The target is a DUF1795 domain-containing protein from Halobacteriales, and the sequence used may cover only one domain of it. Its binding site lies where several strands meet helices and neighbouring loops, and mixes nonpolar side chains with charged ones. The binder is a 123-residue nanobody, numbered sequentially along its chain. All structures and binding outcomes described here are computer predictions, not measurements.

Target sequence: MRRRELCAGAAGLVAGLAGCAATQQEFEFESTPATFADGAVAEAGYESEGTEEVVVERTVTAGGSERDVTVTNHSTEYTREVTLAETPRSLVVAVAFSTPSMAVAGQEFNPIAAESRRELAGRMRDRIAERLDGEGPDDLAAVTERETTVLGTSTTVGVFEGTIVLEAGERQLRLLVTRVEDNQDYVVLGAAYPAELADEERPRVETLFGAVEHGEES

Starting nanobody: QVQLVESGGGLAKPGGSLRLSCVATGTLSRIFSMGWYRQAPGKDRELVAEIISTGSIDYADSVKGRFTISRDDAKNAVYLQMSDLKSEDTAVYYCNIVIDTGSGFGLDFEDYWGQGTRVTVSS

Structure prediction before any mutation:
């Protein structure tokens, strides 16, 4: 955590520090990467695309004062090549995403903490659509829920279906998403694949979700 | 594209009240925050009040107890009820909305601002 000295100005120094307009506090938050264990990735037939750092800078207001916040998130994406015709690798994807709790003055500023599983699934579909120069209409529908254990925590996996519109035409995607809190991070797990593959892809995704690594257990 | 339209400004006497409104239109997917800033002549723009997506509300110390922020999600609107107005509340008030345009689970915030509505408090 980084903090810049407030020039609230002891009254006796106000004139000498009048030019010190830097009364802001600076905060840095960084998640620990989340990944799927290499053995599980190989067993599920996926390949790692690597871990990416995503750095966000934002000014927030907490306790009546502006605070500068820098957040480093980690996203590890995995893809699988399938034999279904006209299915790019980016349509068969799993992700382990970690983002830190951003508590400042008793307030949580990370929107991921409060988003529903439907909203999280929407984020995943929008990312896939963006990578493929397509569109993701706001049509996600809940299909079912499944229980699982992630990082020792019982959690609900939301299963959704929705449309992705590509140059080659519309596809129905099945999306799976869950979130757990671990070591002051939010860990979001997601997977997406063409709905035609749901029966064969589900057990592969379950293998991945059951083998998450995060933080000190690495 | 996001557009913000403020209304409700005007002249008030000390101790009076005004209610500012801001209506947002356009692509309003992942809203992170909605709020009000103000800028008095010769001063920097400052936060007045803000509601963030996690449910937290914050006020500048100078307006606590006198101003109340609220929102109407069905109308994509945010309001500032201003009571017990003082001459130092004289400013142009700007609506601000912050949208998360990040790819996937990433966070990438963009600010949108209204044109401003003038509030003048004088006897």
């Amino acid at each position: 955590m980084r903090r810049r000295e407030l020039c609230a100005g002891a009254a006796g120094l106000v004139a000498g520090l009048a030019g010190c307009a830097a009364t802001q506090q600076e905060f840095e938050f960084e998640s620990t990467p989340a990944t799927f264990a290499d053995g599980a990735v190989a067993e599920a037939g996926y390949e790692s695309e690597g871990t990416e750092e995503v750095v966000v800078e934002r000014t927030v207001t907490a306790g009546g004062s502006e605070r500068d916040v820098t957040v480093t998130n980690h996203s590890t994406e995995y893809t699988r090549e399938v034999t279904l015709a006209e299915t790019p690798r980016s349509l068969v994807v799993a992700v382990a995403f970690s983002t830190p709790s951003m508590a400042v003055a008793g307030q949580e500023f990370n929107p991921i903490a409060a988003e529903s599983r439907r909203e999280l699934a929407g984020r995943m579909r929008d990312r896939i659509a963006e990578r493929l120069d397509g569109e993701g209409p706001d049509d996600l529908a809940a299909v079912t829920e499944r229980e699982t254990t992630v990082l020792g925590t019982s959690t609900t996996v939301g299963v959704f279906e929705g449309t992705i519109v590509l140059e080659a035409g519309e596809r129905q995607l099945r999306l799976l998403v869950t979130r757990v809190e671990d070591n002051q991070d939010y860990v979001v797990l997601g997977a997406a694949y063409p709905a035609e593959l749901a029966d064969e892809e589900r057990p592969r995704v379950e293998t991945l979700f059951g083998a998450v690594e995060h933080g000190e257990e690495s | 594209q996001v557009q913000l339209v403020e209304s409700g400004g005007g002249l008030a006497k000390p101790g009076g009240s005004l209610r500012l409104s801001c209506v947002a239109t356009g692509t309003l997917s992942r809203i992170f925050s909605m709020g009000w800033y103000r800028q008095a002549p010769g001063k920097d723009r400052e936060l007045v009040a803000e509601i963030i997506s996690t449910g937290s509300i914050d006020y500048a110390d100078s307006v606590k107890g006198r101003f109340t922020i609220s929102r109407d999600d069905a109308k994509n609107a945010v309001y500032l009820q201003m009571s017990d107005l003082k001459s130092e509340d004289t400013a142009v008030y700007y609506c601000n909305i912050v949208i998360d345009t990040g790819s996937g689970f990433g966070l990438d915030f963009e600010d949108y601002w209204g044109q401003g509505t003038r509030v003048t408090v004088s006897s």

Each round mutates the binder and compares the result with the reference, the best design so far.

Round 1 introduces Ser53Gly + Ser56Glu in CDR2. Ser53 grazes target Pro111 and Ala114, while Ser56 rests against target Gln107. The pair is predicted to leave the binder holding the target less tightly, and the starting design remains the reference. No reliable pose emerges, so the contacts cannot explain the loss.

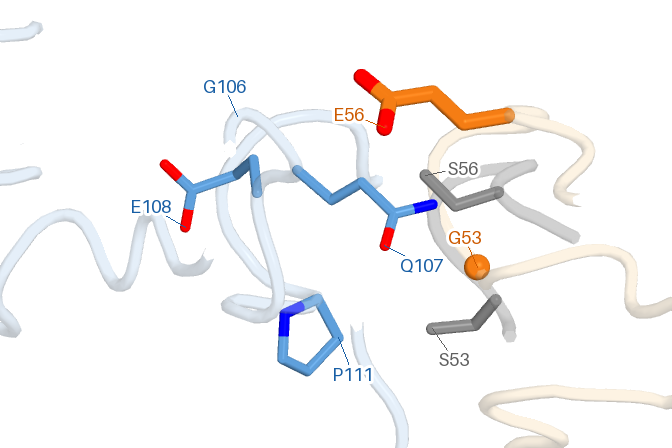
Ser53Gly + Ser56Glu near target Gln107, Glu108 and Pro111, with old side chains gray, new ones orange and target residues blue. Dashes in these pictures mark polar contacts in a single prediction; a bond that most other predictions lack is treated as absent in the text.

Round 2 makes Phe32Tyr in CDR1, where the phenyl ring lies against target Phe109 and Pro111. With this mutation, the predicted verdict for binding is improvement, and the design becomes the reference. Tyr32 still contacts Pro111 and now hydrogen-bonds to the backbone of target Phe109. The added hydroxyl likely supplies a polar anchor while preserving the ring's fit.

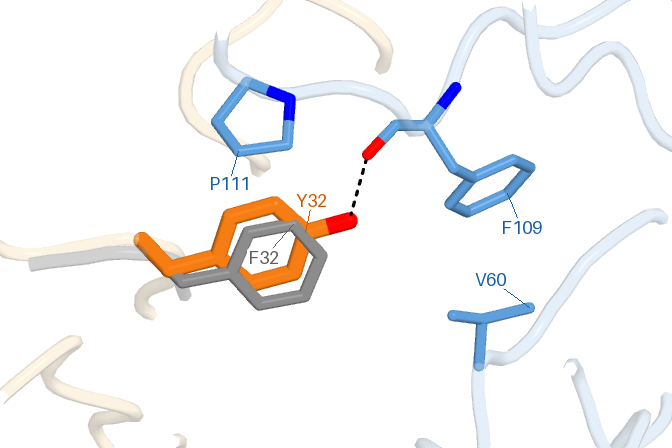
Phe32Tyr beside target Val60, Phe109 and Pro111.

Round 3 combines Tyr32Trp + Phe105Arg. Tyr32 makes the contacts just described, and Phe105, in CDR3, sits against target Phe97, Arg123 and Val188. In short, binding is expected to be worse. Trp32 retains the backbone bond and adds target Val60. Arg105 forms a salt bridge with target Glu52 but approaches the like-charged Arg127, and binder Gly104 loses its bond to target Arg123. Withdrawing a ring from a largely nonpolar pocket is the more plausible cost.

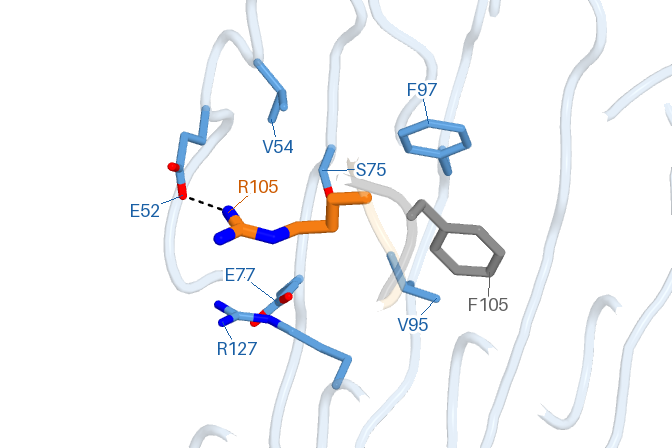
Phe105Arg among target Glu52, Val95, Phe97 and Arg127.

Round 4 tests Phe105Leu + Asp111Ile, replacing the same pocket ring and a CDR3 aspartate that pairs with target Arg58. With both in place, the binder is predicted to bind much worse. There is no dependable pose to inspect. Leucine may underfill the pocket, and isoleucine cannot form the salt bridge, but their effects cannot be separated.

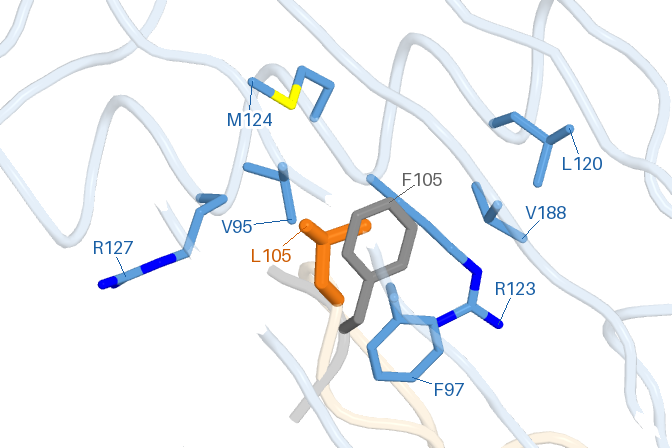
Phe105Leu at target Val95, Phe97, Leu120, Met124 and Val188.

Round 5 brings Arg30His + Ile52Lys. Arg30, in CDR1, bridges to target Asp126 and lies along Arg123 despite their shared charge; Ile52, in CDR2, touches target Phe109. As modelled, the mutant grips the target less tightly. His30 contacts target Glu119 and Arg123 without the salt bridge, while Lys52 keeps the Phe109 contact and bonds to the target Thr61 backbone. The lost ion pair, or a new charge beside an aromatic ring, could be responsible.

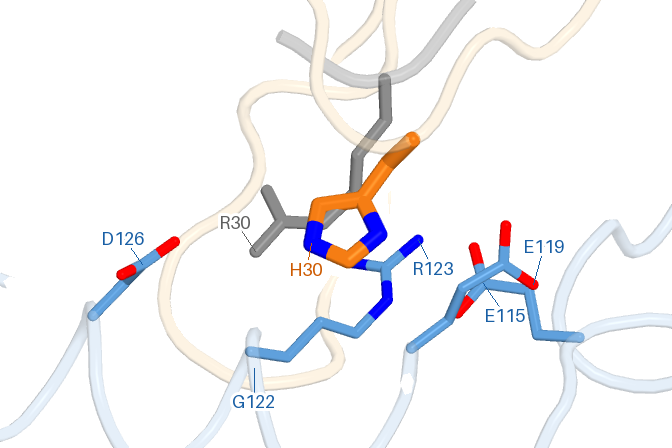
Arg30His near target Glu119, Arg123 and Asp126.

Round 6 applies Tyr32Phe + Thr54Arg. Tyr32 bonds to the target Phe109 backbone, and Thr54, in CDR2, bonds to the target Glu108 backbone while touching Glu108, Phe109 and Ala114. The computed verdict for binding is impairment. Both hydrogen bonds disappear, and a salt bridge from Arg54 to target Glu119 apparently fails to compensate. The reversion at position 32 undoes the gain of round 2, so the arginine's own effect is unclear.

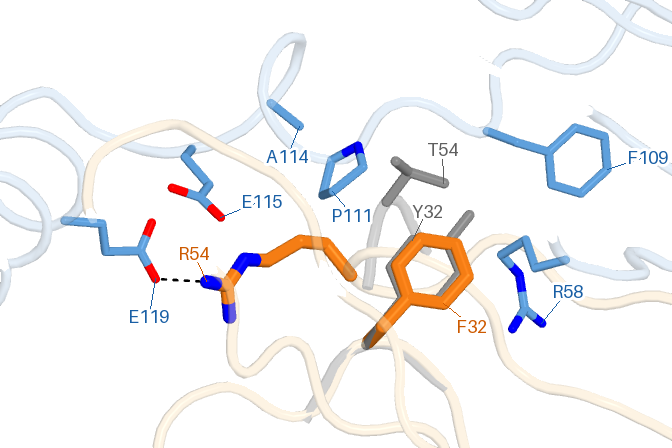
Tyr32Phe + Thr54Arg near target Phe109, Ala114 and Glu119, with the old binder laid onto the new pose.

Round 7 pairs Asp58Asn + Leu107Tyr. In the reference, Asp58 of CDR2 only skims target Thr61 to Gly64 and Gln107, and Leu107 of CDR3 contacts target Val56 and Pro111. Predicted binding is better, and both mutations are carried forward. Asn58 hydrogen-bonds to target Gln107. Tyr107 keeps the leucine's partners, adds target Asn73, Met102, Asn110 and Ile112, and bonds to Thr99 and Asn110. Binder Phe105 also gains target Met124 and Gly190. A ring with a polar tip seems suited to this mixed cavity, although Asn58 may share the credit.

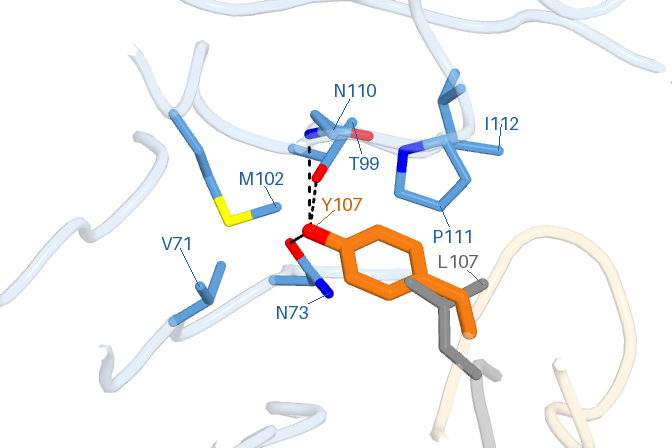
Leu107Tyr among target Asn73, Thr99, Met102, Asn110, Pro111 and Ile112.

Round 8 makes Ser53Lys, at the serine that brushes target Pro111 and Ala114. The mutant is expected to bind about as well, and the reference stands. Lys53 reaches target Glu115 and forms a salt bridge with Glu119. That pairing may repay little more than the cost of desolvating and ordering a long side chain.

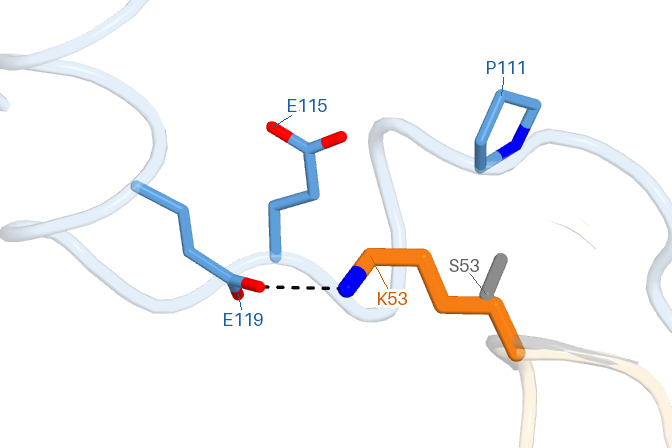
Ser53Lys near target Pro111, Glu115 and Glu119.

Round 9 introduces Arg30Tyr + Ser103Asn. Arg30 pairs with target Asp126, and Ser103, in CDR3, hydrogen-bonds to target Arg127 and Glu130. Together the mutations are predicted to loosen binding. Tyr30 bonds to Asp126 and the target backbone at Gly122 and Arg123, whereas Asn103 merely touches Glu130. Binder Tyr107 gains target Phe97 and Arg123, but Phe105 loses target Leu120 and Gly190. Giving up the salt bridge and the serine's bonds may outweigh the additions.

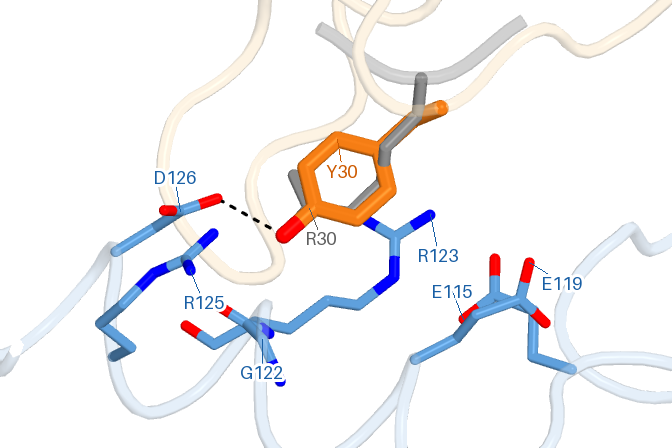
Arg30Tyr beside target Gly122, Arg123 and Asp126.

Round 10 tests Ser56Gly + Gly104Arg. Ser56 now has only glancing contact with target Gln107 and Glu108, and the Gly104 backbone bonds to target Arg123. The expected verdict is impaired binding. Gly56 stays peripheral. Arg104 keeps the backbone bond and pairs with target Glu52, but comes close to Arg127, which loses its bond to binder Ser103. As in round 3, repulsion from target Arg127 may offset the salt bridge.

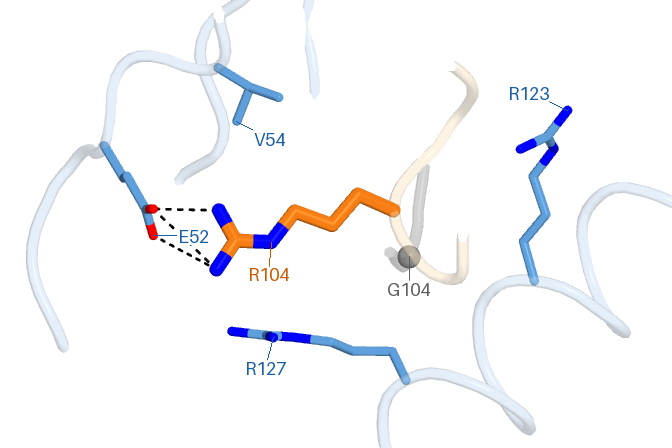
Gly104Arg near target Glu52, Arg123 and Arg127.

Round 11 combines Asn58Ser + Gly106Val. Asn58 bonds to target Gln107, and the Gly106 backbone, in CDR3, to target Arg123. In brief, binding is predicted to be weaker. Both bonds survive, Ser58 also bonds to the target Thr61 backbone, and Val106 meets target Val54 and Phe97. Elsewhere, binder Tyr107 gains contacts while Thr54 and Phe105 lose some. These changes offer no clear explanation.

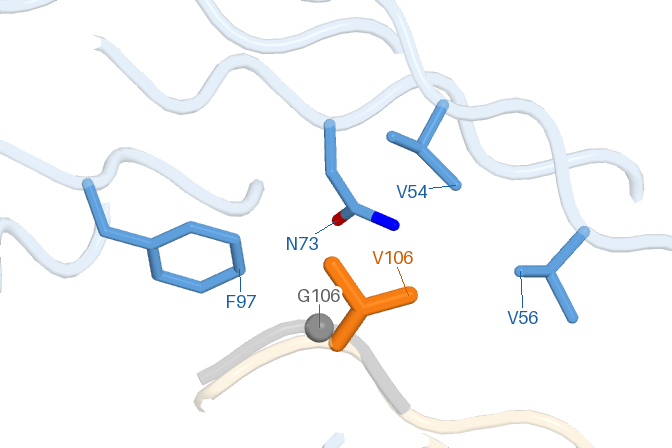
Gly106Val beside target Val54 and Phe97.

Round 12 makes Asp100Leu in CDR3, where the aspartate bridges to target Arg123 but lies near the like-charged Glu115. Computed binding is about the same, so the mutation is not kept. Leu100 rests on target Pro111, and binder Ser56 and Gly104 gain hydrogen bonds, while Tyr107 loses target Asn73, Thr99 and Met102. New packing and relief of repulsion appear to balance the losses.

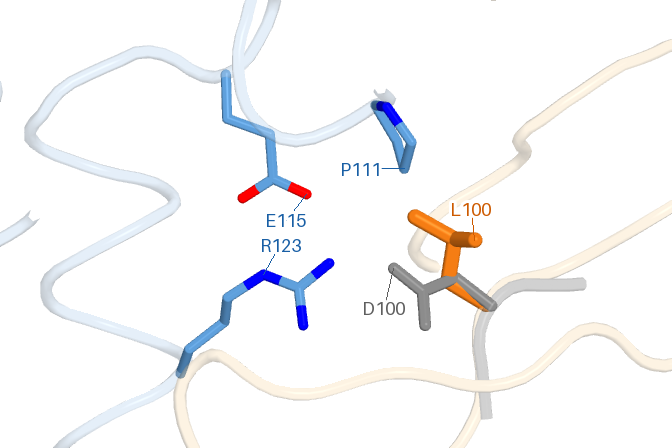
Asp100Leu near target Pro111, Glu115 and Arg123.

Round 13 applies Ser53Thr + Gly106Tyr. Ser53 lightly touches target Pro111 and Ala114, and Gly106 offers only its backbone bond to target Arg123. The binder is expected to hold the target more tightly, and this becomes the reference. Thr53 remains marginal. Tyr106 preserves the backbone bond, lies across target Val54, Asn73, Ser75 and Phe97, and bonds to the Glu52 backbone. Its wider reach over the strands may provide what valine does not, though neither substitution is tested alone.

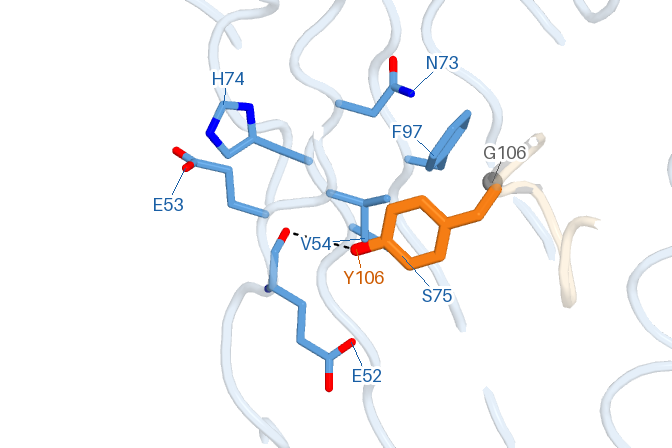
Gly106Tyr against target Glu52, Val54, Asn73, Ser75 and Phe97.

Round 14 introduces Ser56Gly + Tyr107Lys. Ser56 skirts target Gln107 and Glu108, while Tyr107 fills its cavity and bonds to target Asn73, Thr99 and Asn110. The predicted verdict is severe impairment. Gly56 makes little contact. Lys107 retains only target Pro111 of the former partners and pairs with Glu115, close to the like-charged Arg123. Binder Asn58 also loses its bonds to target Thr61 and Gln107. Emptying the cavity is probably the main cost.

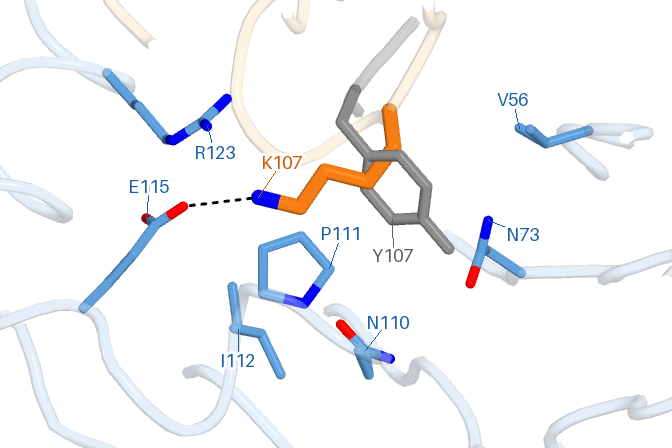
Tyr107Lys near target Asn110, Pro111, Glu115 and Arg123.

The best design is that of round 13, carrying Phe32Tyr + Ser53Thr + Asp58Asn + Gly106Tyr + Leu107Tyr. It is predicted to bind far better than the starting nanobody, with a confidently modelled interface.

Final sequence: QVQLVESGGGLAKPGGSLRLSCVATGTLSRIYSMGWYRQAPGKDRELVAEIITTGSINYADSVKGRFTISRDDAKNAVYLQMSDLKSEDTAVYYCNIVIDTGSGFYYDFEDYWGQGTRVTVSS

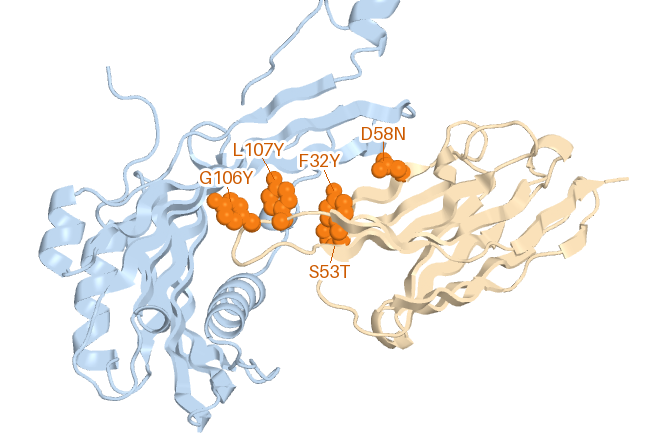
The final complex, with the target pale blue, the binder pale orange and side chains that differ from the start as orange spheres.

For this target, the predictions favor three consecutive aromatic residues in CDR3: Phe105 in the pocket formed by target Val95, Phe97, Leu120, Met124 and Val188, Tyr106 across the strands, and Tyr107 reaching target Thr99 and Asn110. Binder Tyr32, the only gain isolated by a single mutation, anchors to the target Phe109 backbone. Around this core, they favor keeping the salt bridges from binder Arg30 to target Asp126 and binder Asp111 to target Arg58, with compact hydrogen-bonding residues at Thr54, Asn58 and Ser103. Binder positions 53 and 100 appear more tolerant. The changes to avoid, judging from paired mutations, are removing the rings at 105 or 107 and placing positive charge near target Arg123 or Arg127 from CDR3. No variant that adds a salt bridge to target Glu52, Glu115 or Glu119 improves predicted binding.